The target is the small ribosomal subunit protein bS6 from Candidatus Woykebacteria, possibly just one domain of it. The binder is a minibinder of 88 residues.

Target sequence: MNEYELAVMAKISTPQEEKNFIEEIKRLIEAIKGEAIEISELGKKRLSFPIKKQTEGNYWQISFRLSGSLPDTLNKKIKIMEPLLRHMIVKKEKVKAEILSAQKTK

Starting binder sequence: SLEAELRARKEELRRRIAEKIPEAFERIEKLPEEEREEPLDILMQIAIANGGYMPGYGTKGEVDDPLEDEVEELESMEKVIDELLAEL

Predicted starting complex, target first:
């Protein structure tokens, strides 16, 4: 059983869009036999560089657990989600996971 | 071809940015705690945008953007991380 962090930046305008987006991510994780553990909302942030011509994005971190499945399937399904700007899936023991964890404590 | 040149440029930029991320993080950790928030936010944005899905190391994958737009974005990202490192 491995633990991962999914970091997402998305263009979300309404609470209903947020709910739909987060629920879809949960369903995608469950579809690959994973389990969402914790969802952290980091808020709307100004982008340091344009992404898809956007200057702002909303951030979430989703901790999830996966046993023997390939996260590649999850990546393929997330990348086509309409509100998505960018995403990253990391195993929690990597330096990129440490960057994300440092942001949570602040 | 133009497409082949853009793909090669994209891969080169992604590698250069990825190599700079750990160094930037290490330098940020040496800052006083109260000075870390802003540079960490910048680095987080770069890591997410340059990242993706990759087995064993985290994820790094394709996006559905036009190739020219991806390269332009990566060039902006490299400028930002270079400016960040210069300040750290």
């Amino acid at each position: 059983m491995n633990e991962y962090e999914l970091a997402v930046m998305a263009k979300i305008s309404t609470p209903q869009e947020e709910k739909n987006f987060i629920e879809e991510i949960k369903r995608l994780i469950e579809a690959i036999k994973g389990e969402a553990i914790e969802i952290s909302e980091l808020g709307k942030k100004r982008l340091s560089f344009p992404i898809k011509k956007q200057t702002e994005g909303n951030y979430w971190q989703i901790s999830f657990r996966l046993s023997g499945s390939l996260p590649d399937t999850l990546n393929k399904k997330i990348k086509i989600m309409e509100p998505l700007l960018r995403h990253m899936i990391v195993k929690k023991e990597k330096v990129k996971a440490e960057i994300l964890s440092a942001q949570k404590t602040k | 071809s133009l497409e082949a040149e853009l793909r090669a440029r994209k891969e080169e930029l992604r590698r250069r940015i990825a190599e700079k991320i750990p160094e930037a993080f290490e330098r940020i950790e040496k800052l006083p705690e109260e000075e870390r928030e802003e540079p960490l936010d910048i680095l987080m944005q770069i890591a997410i945008a340059n990242g993706g899905y990759m087995p064993g190391y985290g994820t790094k994958g394709e996006v559905d953007d036009p190739l020219e737009d991806e390269v332009e974005e990566l060039e902006s990202m490299e400028k930002v991380i270079d400016e960040l490192l210069a300040e750290l």

The structures are computer models, and every effect on binding reported here was likewise calculated from the modelled interface, not measured in a laboratory.

## Design 1: G to I at position 52

The starting binder is the first parent sequence. Its G52 sits in a loop, where it made only marginal contact with the target's M88. The swap puts a bulky, branched, water-avoiding side chain where there had been none.

This was predicted to be strongly deleterious, so G52 stayed. The model could no longer place the binder on the target with confidence, which leaves no new contacts to interpret. A likely reason is size: the loop may have no room for a large side chain here.

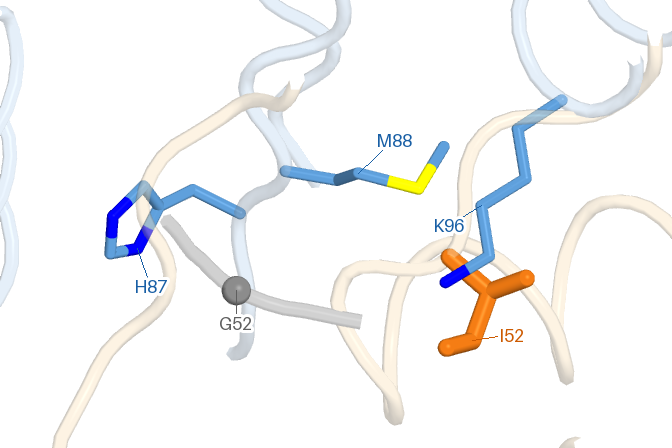
G to I at position 52, with the variant laid onto the earlier design's pose and the target's H87, M88 and K96 drawn; the old side chain is gray, the new one orange and the target's residues blue. Dashes in these pictures mark polar contacts in a single prediction; a bond that most other predictions lack is treated as absent in the text.

## Design 2: M to I at position 44

M44 lies on the binder's second helix. Its long, flexible side chain rested against four target residues: K45, Y59, L100 and Q103. Isoleucine is also hydrophobic, but shorter and branched.

The design underperformed the parent sequence in silico, and M44 was kept. I44 touched only the target's I99 and Q103. Nearby, the binder's D41 lost its packing against the target's K45, and L43 lost its packing against I99. The shorter side chain probably reaches fewer partners.

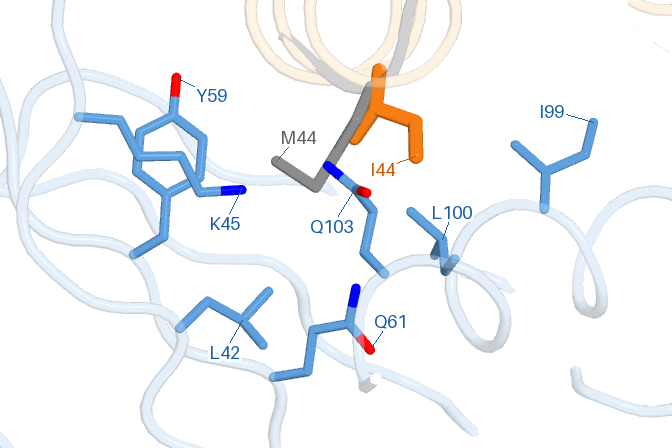
M to I at position 44, with the target's L42, K45, Y59, Q61, I99, L100 and Q103 drawn.

## Design 3: D to W at position 65

D65 is a loop residue with a negative charge. It packed against the target's K52 and formed a salt bridge with the target's R86. Tryptophan replaces that small acid with a large, uncharged aromatic ring.

A large predicted loss followed, and the parent sequence was unchanged. The binder was no longer placed confidently, so no contacts of W65 can be read. The swap removes a negative charge that faced two positive residues, which probably accounts for at least part of the loss.

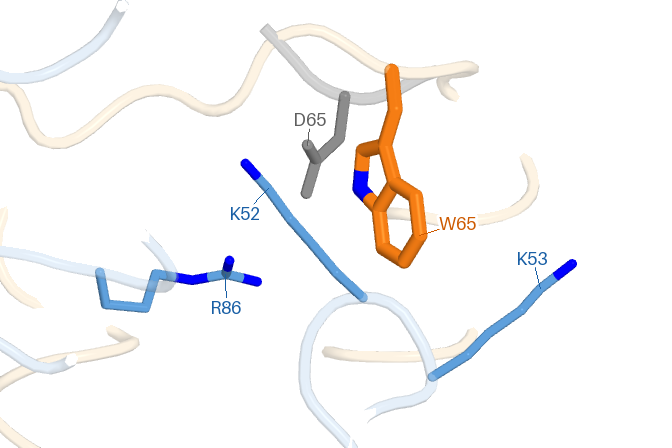
D to W at position 65, with the target's K52, K53 and R86 drawn.

## Design 4: F to M at position 25

F25, on the first helix, packed against the target's E98 and I99. Methionine keeps the hydrophobic character but gives up the aromatic ring.

The swap was predicted to be neutral, and F25 was retained. M25 still packed against I99, though not E98. Elsewhere, the backbone of the binder's Y53 gained a hydrogen bond to the target's K96, while D41 lost its packing against K45 and I48 lost its packing against M88. Either hydrophobic side chain seems able to cover I99.

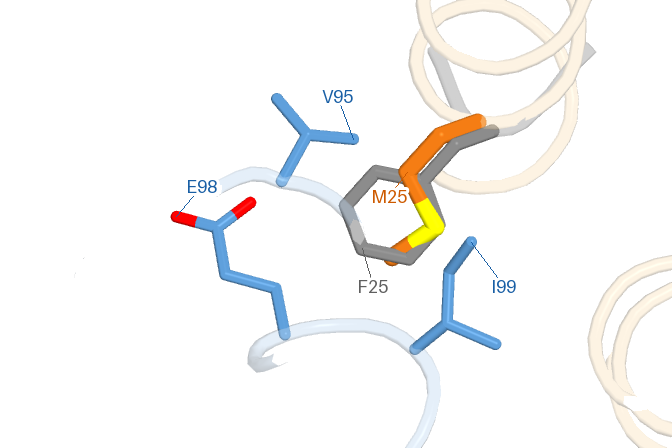
F to M at position 25, with the target's V95, E98 and I99 drawn.

## Design 5: K to Y at position 60

K60 belongs to the binder's only strand and had no lasting contact with the target. The swap trades a flexible, positively charged side chain for a broad aromatic one.

Predicted affinity increased, and Y60 was carried forward into the parent sequence. The new side chain packed against the target's P71, D72, N75 and I89. The binder's neighboring D64 also came into contact with the target's K79 and formed a salt bridge with it. The likely benefit is that a large, partly hydrophobic ring covers a surface that the lysine had left unused.

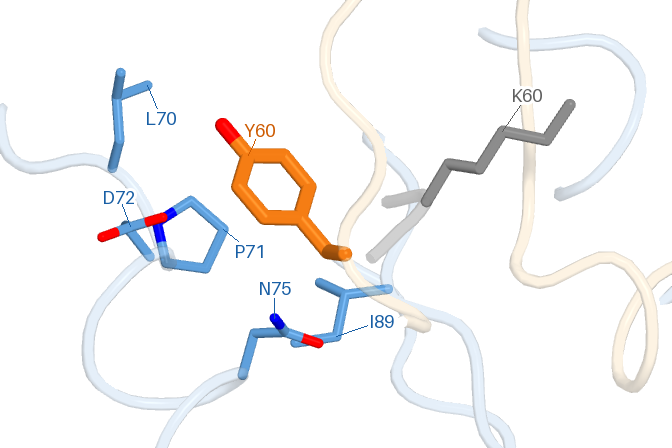
K to Y at position 60, with the old binder laid onto the new pose and the target's L70, P71, D72, N75 and I89 drawn.

## Design 6: Y to I at position 57

Y57 is in the loop just before the strand, and it only grazed the target's K94. Isoleucine is smaller and lacks both the ring and the hydroxyl group.

In silico, the design came out level with the parent sequence, so Y57 stayed. I57 had no lasting contact with the target. Since the tyrosine had contributed so little contact, there was probably little to lose.

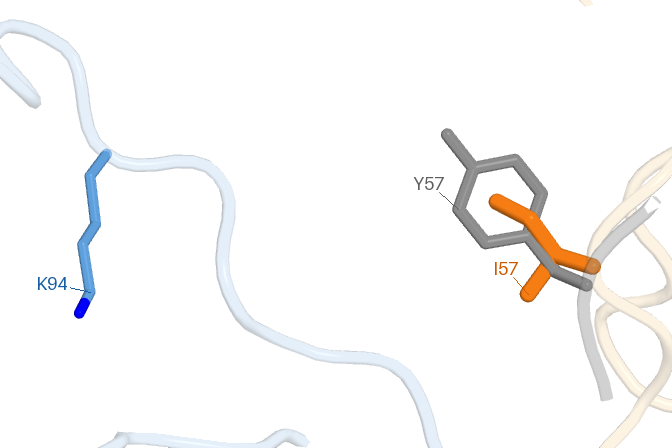
Y to I at position 57, with the target's K94 drawn.

## Design 7: Y to L at position 60

This design returned to the carried-forward Y60, which packed against the target's P71, D72, N75 and I89. Leucine is hydrophobic too, but smaller and not aromatic.

The prediction showed no meaningful change, and Y60 remained. L60 packed against the same four target residues, and its backbone also formed a hydrogen bond with the backbone of I89. It appears that hydrophobic bulk matters here more than an aromatic ring does.

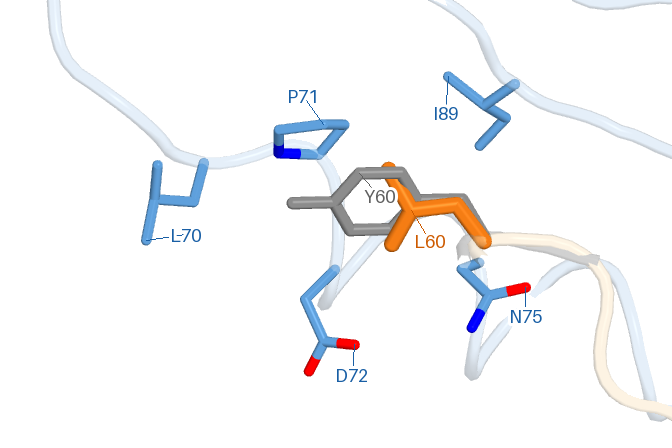
Y to L at position 60, with the target's L70, P71, D72, N75 and I89 drawn.

## Design 8: G to V at position 58

G58 is on the same strand as Y60, two residues earlier, and had no lasting contact with the target. Valine adds a compact, branched, hydrophobic side chain.

This swap outperformed the parent sequence in silico, and V58 was carried forward alongside Y60. V58 packed against the target's K91, and the two residues were joined by a backbone-to-backbone hydrogen bond. The binder's T59 now packed against the target's V90, although D64 lost its salt bridge with K79. Valine generally suits strands better than glycine does, which may have helped this one pair with the target.

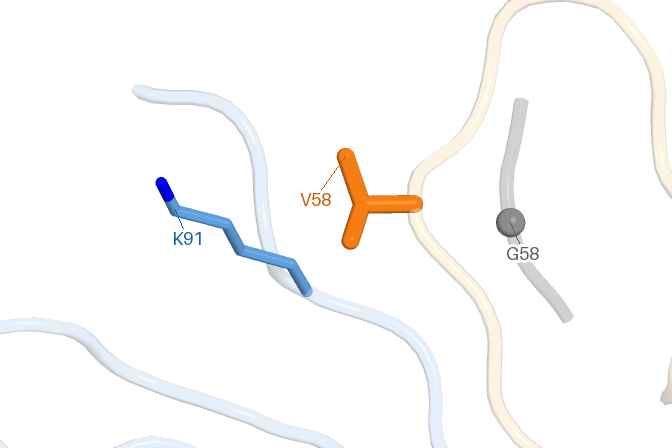
G to V at position 58, with the old binder laid onto the new pose and the target's K91 drawn.

## Design 9: I to T at position 48

I48, on the second helix, was among the best-connected residues of the binder, packing against the target's A7, M9, Y59, R86, H87 and M88. Threonine is also branched, but smaller and more polar.

Predicted affinity decreased sharply, and I48 was kept. T48 touched only M88, and the whole binder shifted on the target. M44 and Q45 picked up new contacts with M88, and M44 also reached V90, but D41 lost both its packing and its salt bridge with K45, and M44 let go of Y59. The smaller, more polar side chain probably fills this site poorly.

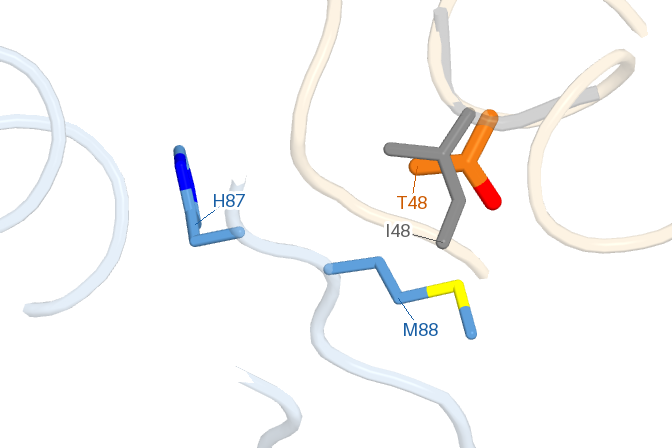
I to T at position 48, with the old binder laid onto the new pose and the target's H87 and M88 drawn.

## Design 10: Y to N at position 60

In the current parent sequence, Y60 packed against the target's P71, N75 and I89 and shared a backbone-to-backbone hydrogen bond with I89. Asparagine is small and polar.

The swap was predicted to be deleterious, and Y60 stayed. N60 had no lasting contact with the target. V58 lost its packing and its backbone hydrogen bond with K91, and T59 lost V90. In partial exchange, G56 formed a backbone hydrogen bond with K91, M44 reached I99 and Y57 reached M88. A small polar side chain likely cannot replace the hydrophobic cover that tyrosine and leucine both gave.

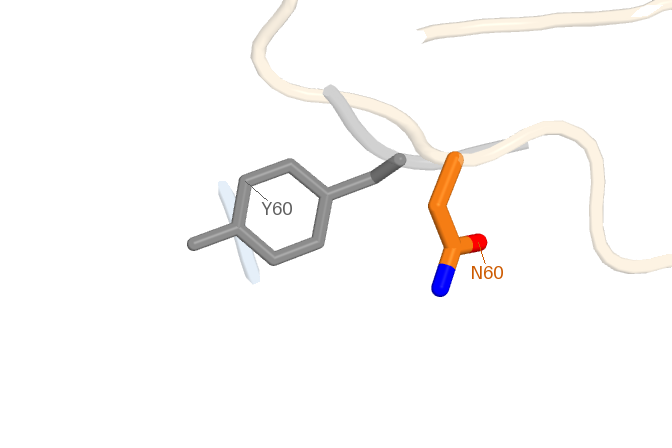
Y to N at position 60, with the old binder laid onto the new pose; no target residue is close enough to be drawn.

## Design 11: Y to K at position 60

This swap put the starting residue back at position 60, now with V58 beside it. It gives up the same Y60 contacts with the target's P71, N75 and I89.

The result was a predicted loss, and Y60 was retained. K60 again had no lasting contact with the target. V58 lost its backbone hydrogen bond with K91 but packed against P71, T59 lost V90, and A47 gained contact with M88. Lysine is long enough to reach out, but its charge probably makes it a poor cover for hydrophobic neighbors such as P71 and I89.

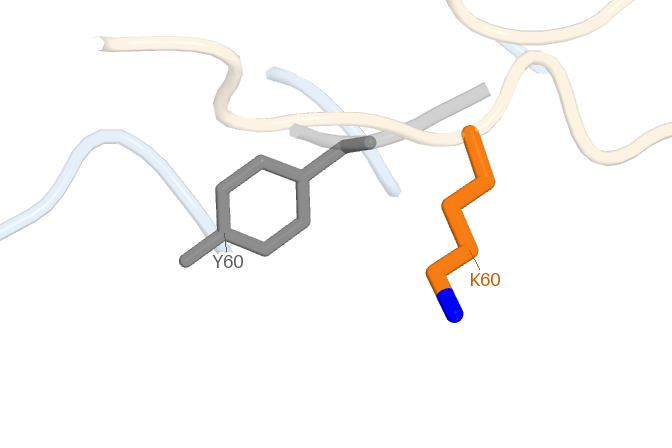
Y to K at position 60, with the old binder laid onto the new pose; no target residue is close enough to be drawn.

## Design 12: I to F at position 48

Here I48, with its contacts to the target's A7, M9, Y59, R86, H87 and M88, gave way to a larger, aromatic residue that is still hydrophobic.

The predicted loss was large, so I48 remained. F48 kept all six contacts and added V8. Around it, however, D41 lost its packing against K45, while M44 and Q45 both lost Y59. The extra size may disturb the neighbors, so that more contact at one position does not pay off overall.

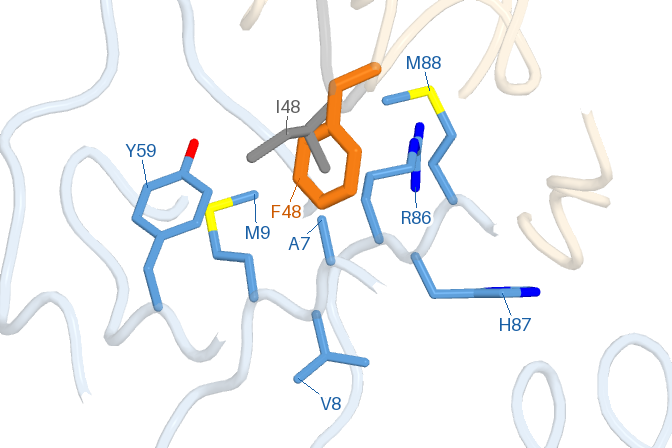
I to F at position 48, with the target's A7, V8, M9, Y59, R86, H87 and M88 drawn.

## Design 13: D to N at position 65

In the current parent sequence, D65 packed against the target's K52 and formed salt bridges with both K52 and R86. Asparagine is almost the same size but carries no charge, which makes this a close test of the charge itself.

The design underperformed in silico, and D65 was kept. N65 made only slight contact with K52 and R86, and D41 lost its packing against K45. The missing negative charge is the likeliest cause.

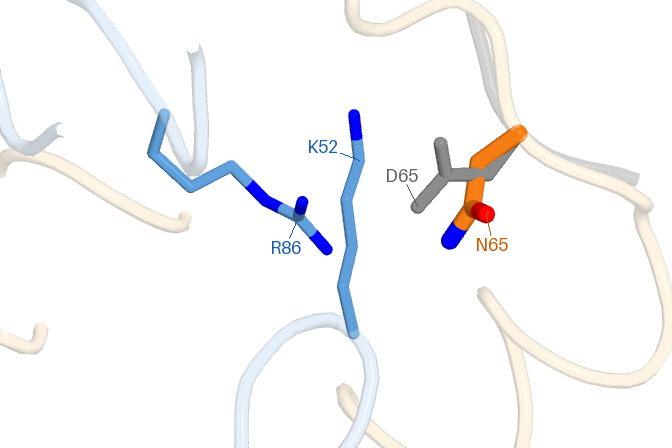
D to N at position 65, with the target's K52 and R86 drawn.

## Design 14: E to R at position 73

E73, on the third helix, packed against the target's I51 and formed a salt bridge with the target's R86. Arginine reverses the charge.

This was predicted to be strongly deleterious, and E73 stayed. The model gave no trustworthy placement for the binder, so the contacts of R73 cannot be described. Setting a positive side chain where a negative one had paired with R86 would be expected to replace attraction with repulsion.

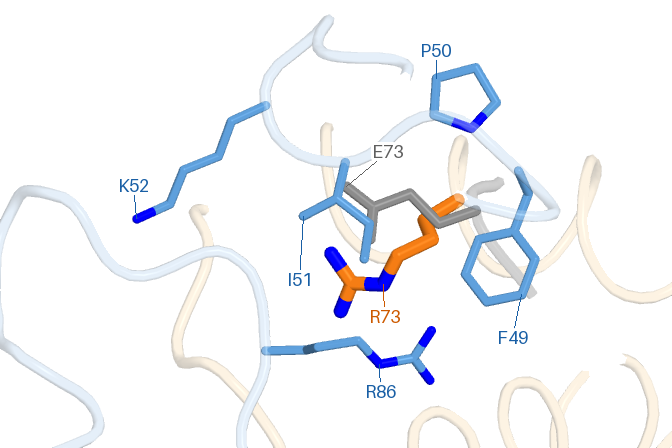
E to R at position 73, with the target's F49, P50, I51, K52 and R86 drawn.

## Design 15: A to Q at position 49

A49 is a small residue on the second helix, packed against the target's F49. Glutamine is longer and polar.

A large predicted loss resulted, and A49 was retained. Q49 still touched F49 and added I51, yet I48 lost M9 and H87, and T59 lost V90. The new side chain's own contacts do not explain the result; its added size may have cost the binder contacts elsewhere.

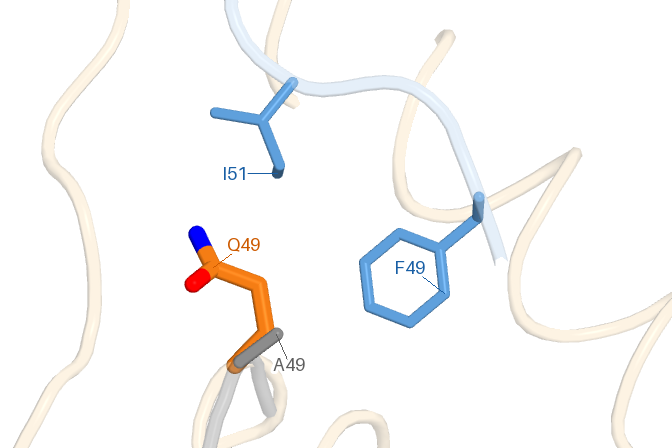
A to Q at position 49, with the old binder laid onto the new pose and the target's F49 and I51 drawn.

## Design 16: D to S at position 65

D65, with its packing against the target's K52 and its salt bridges to K52 and R86, was exchanged for serine, which is smaller and uncharged.

Predicted affinity fell heavily, and D65 remained. S65 was left with only faint contact with K52 and R86. Tryptophan, asparagine and serine differ widely in size, but all three lack the negative charge, and all three were predicted to weaken binding.

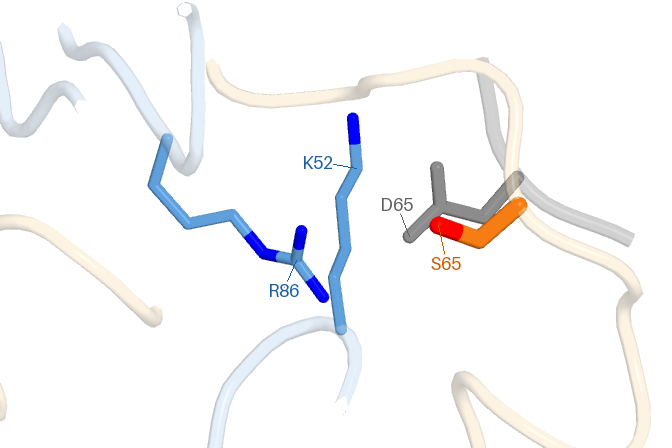
D to S at position 65, with the target's K52 and R86 drawn.

## Design 17: E to D at position 62

E62 sits in the loop after the strand. It packed against the target's N75 and K79, formed a salt bridge with K79, and made hydrogen bonds to N75 through both its backbone and its side chain. Aspartate keeps the charge on a shorter side chain.

The swap was predicted to be beneficial, and D62 joined V58 and Y60 in the parent sequence. D62 repeated every one of the old contacts. The only recorded addition was the binder's I42 packing against the target's S48, so the contacts do not really explain the gain.

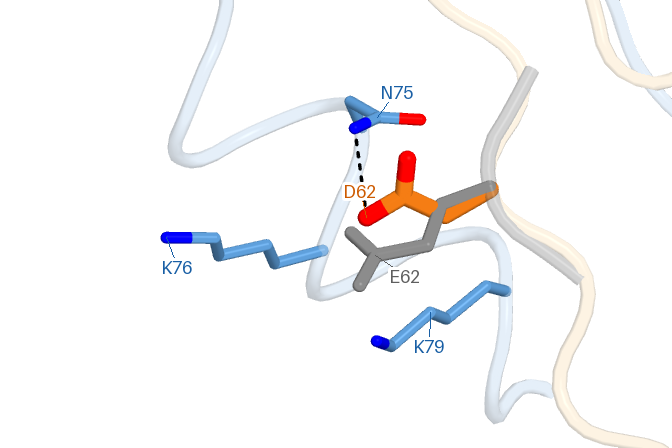
E to D at position 62, with the target's N75, K76 and K79 drawn.

## Design 18: E to R at position 70

E70, on the third helix, had no lasting contact with the target. Arginine reverses its charge and lengthens the side chain.

The design was predicted to be neutral, and E70 was kept. R70 came near the target's R86, which carries the same charge. D62 lost its packing and hydrogen bonds with N75, while D64 regained a salt bridge with K79. These changes may roughly cancel out, though the contacts alone cannot settle that.

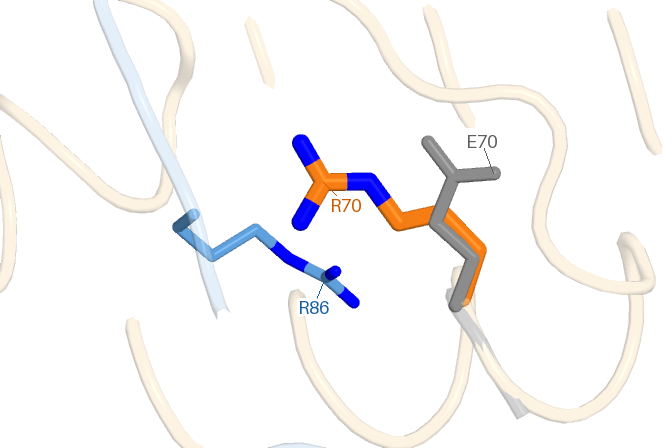
E to R at position 70, with the target's R86 drawn.

## Design 19: E to D at position 33

E33, on the second helix, had no lasting contact with the target in the current parent sequence. Aspartate is one carbon shorter and has the same charge.

In silico, the two were about equal, and E33 stayed. D33 also lacked lasting contact, while the binder's E29 came close to the target's E98, which has the same charge. A small change at a residue that does not touch the target would be expected to matter little.

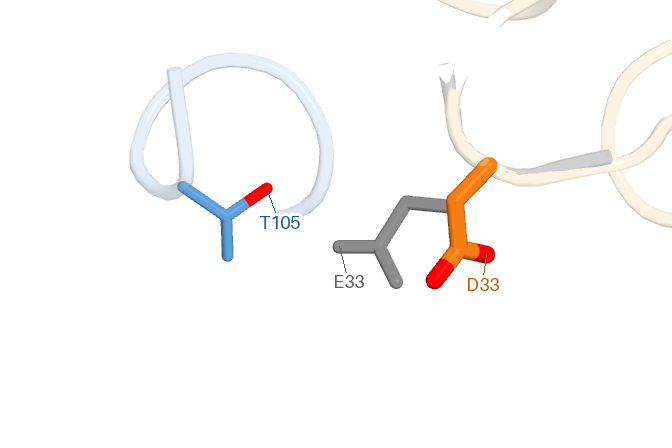
E to D at position 33, with the target's T105 drawn.

## The final sequence

The best design overall carries three swaps: K to Y at position 60, G to V at position 58 and E to D at position 62. It is predicted to bind far better than the starting binder, and its modelled interface is a confident one.

Final binder sequence: SLEAELRARKEELRRRIAEKIPEAFERIEKLPEEEREEPLDILMQIAIANGGYMPGYVTYGDVDDPLEDEVEELESMEKVIDELLAEL

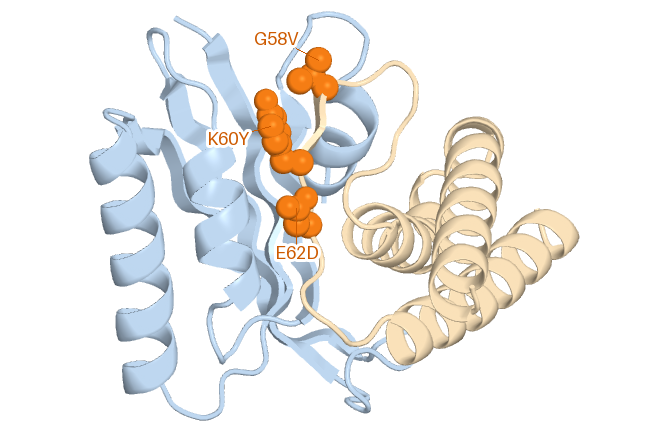
The whole final complex, with the target in pale blue, the binder in pale orange, and the side chains that differ from the start shown as orange spheres.

## What this target wants from a binder

The predictions favor a hydrophobic center on the binder's second helix. Position 48 faces the target's A7, M9, Y59, R86, H87 and M88, and isoleucine was preferred there over both a smaller, more polar residue and a larger aromatic one. Position 44 favored methionine over isoleucine. Position 49 favored small alanine over glutamine.

The strand is the second region to build on. Position 60 calls for hydrophobic bulk over the target's P71 and I89: tyrosine and leucine scored alike, while asparagine and lysine did worse. At position 58, valine was favored over glycine, together with backbone pairing to K91.

Acids suit the target's positive patches. D65 faces K52 and R86, and every uncharged replacement was predicted to be worse. E73 also pairs with R86, and reversing its charge was strongly unfavorable. At position 62, near N75 and K79, aspartate was preferred to glutamate for reasons the contacts do not reveal. D41 and E37 pair with K45 and K106 in the final model, but neither was varied, so their importance is only inferred.

What the predictions advise against is bulk at position 52, lost or reversed negative charge beside R86, and polar side chains where the surface is hydrophobic. Positions 25, 33, 57 and 70 tolerated the single swap tried at each, which makes them reasonable places to vary for other purposes.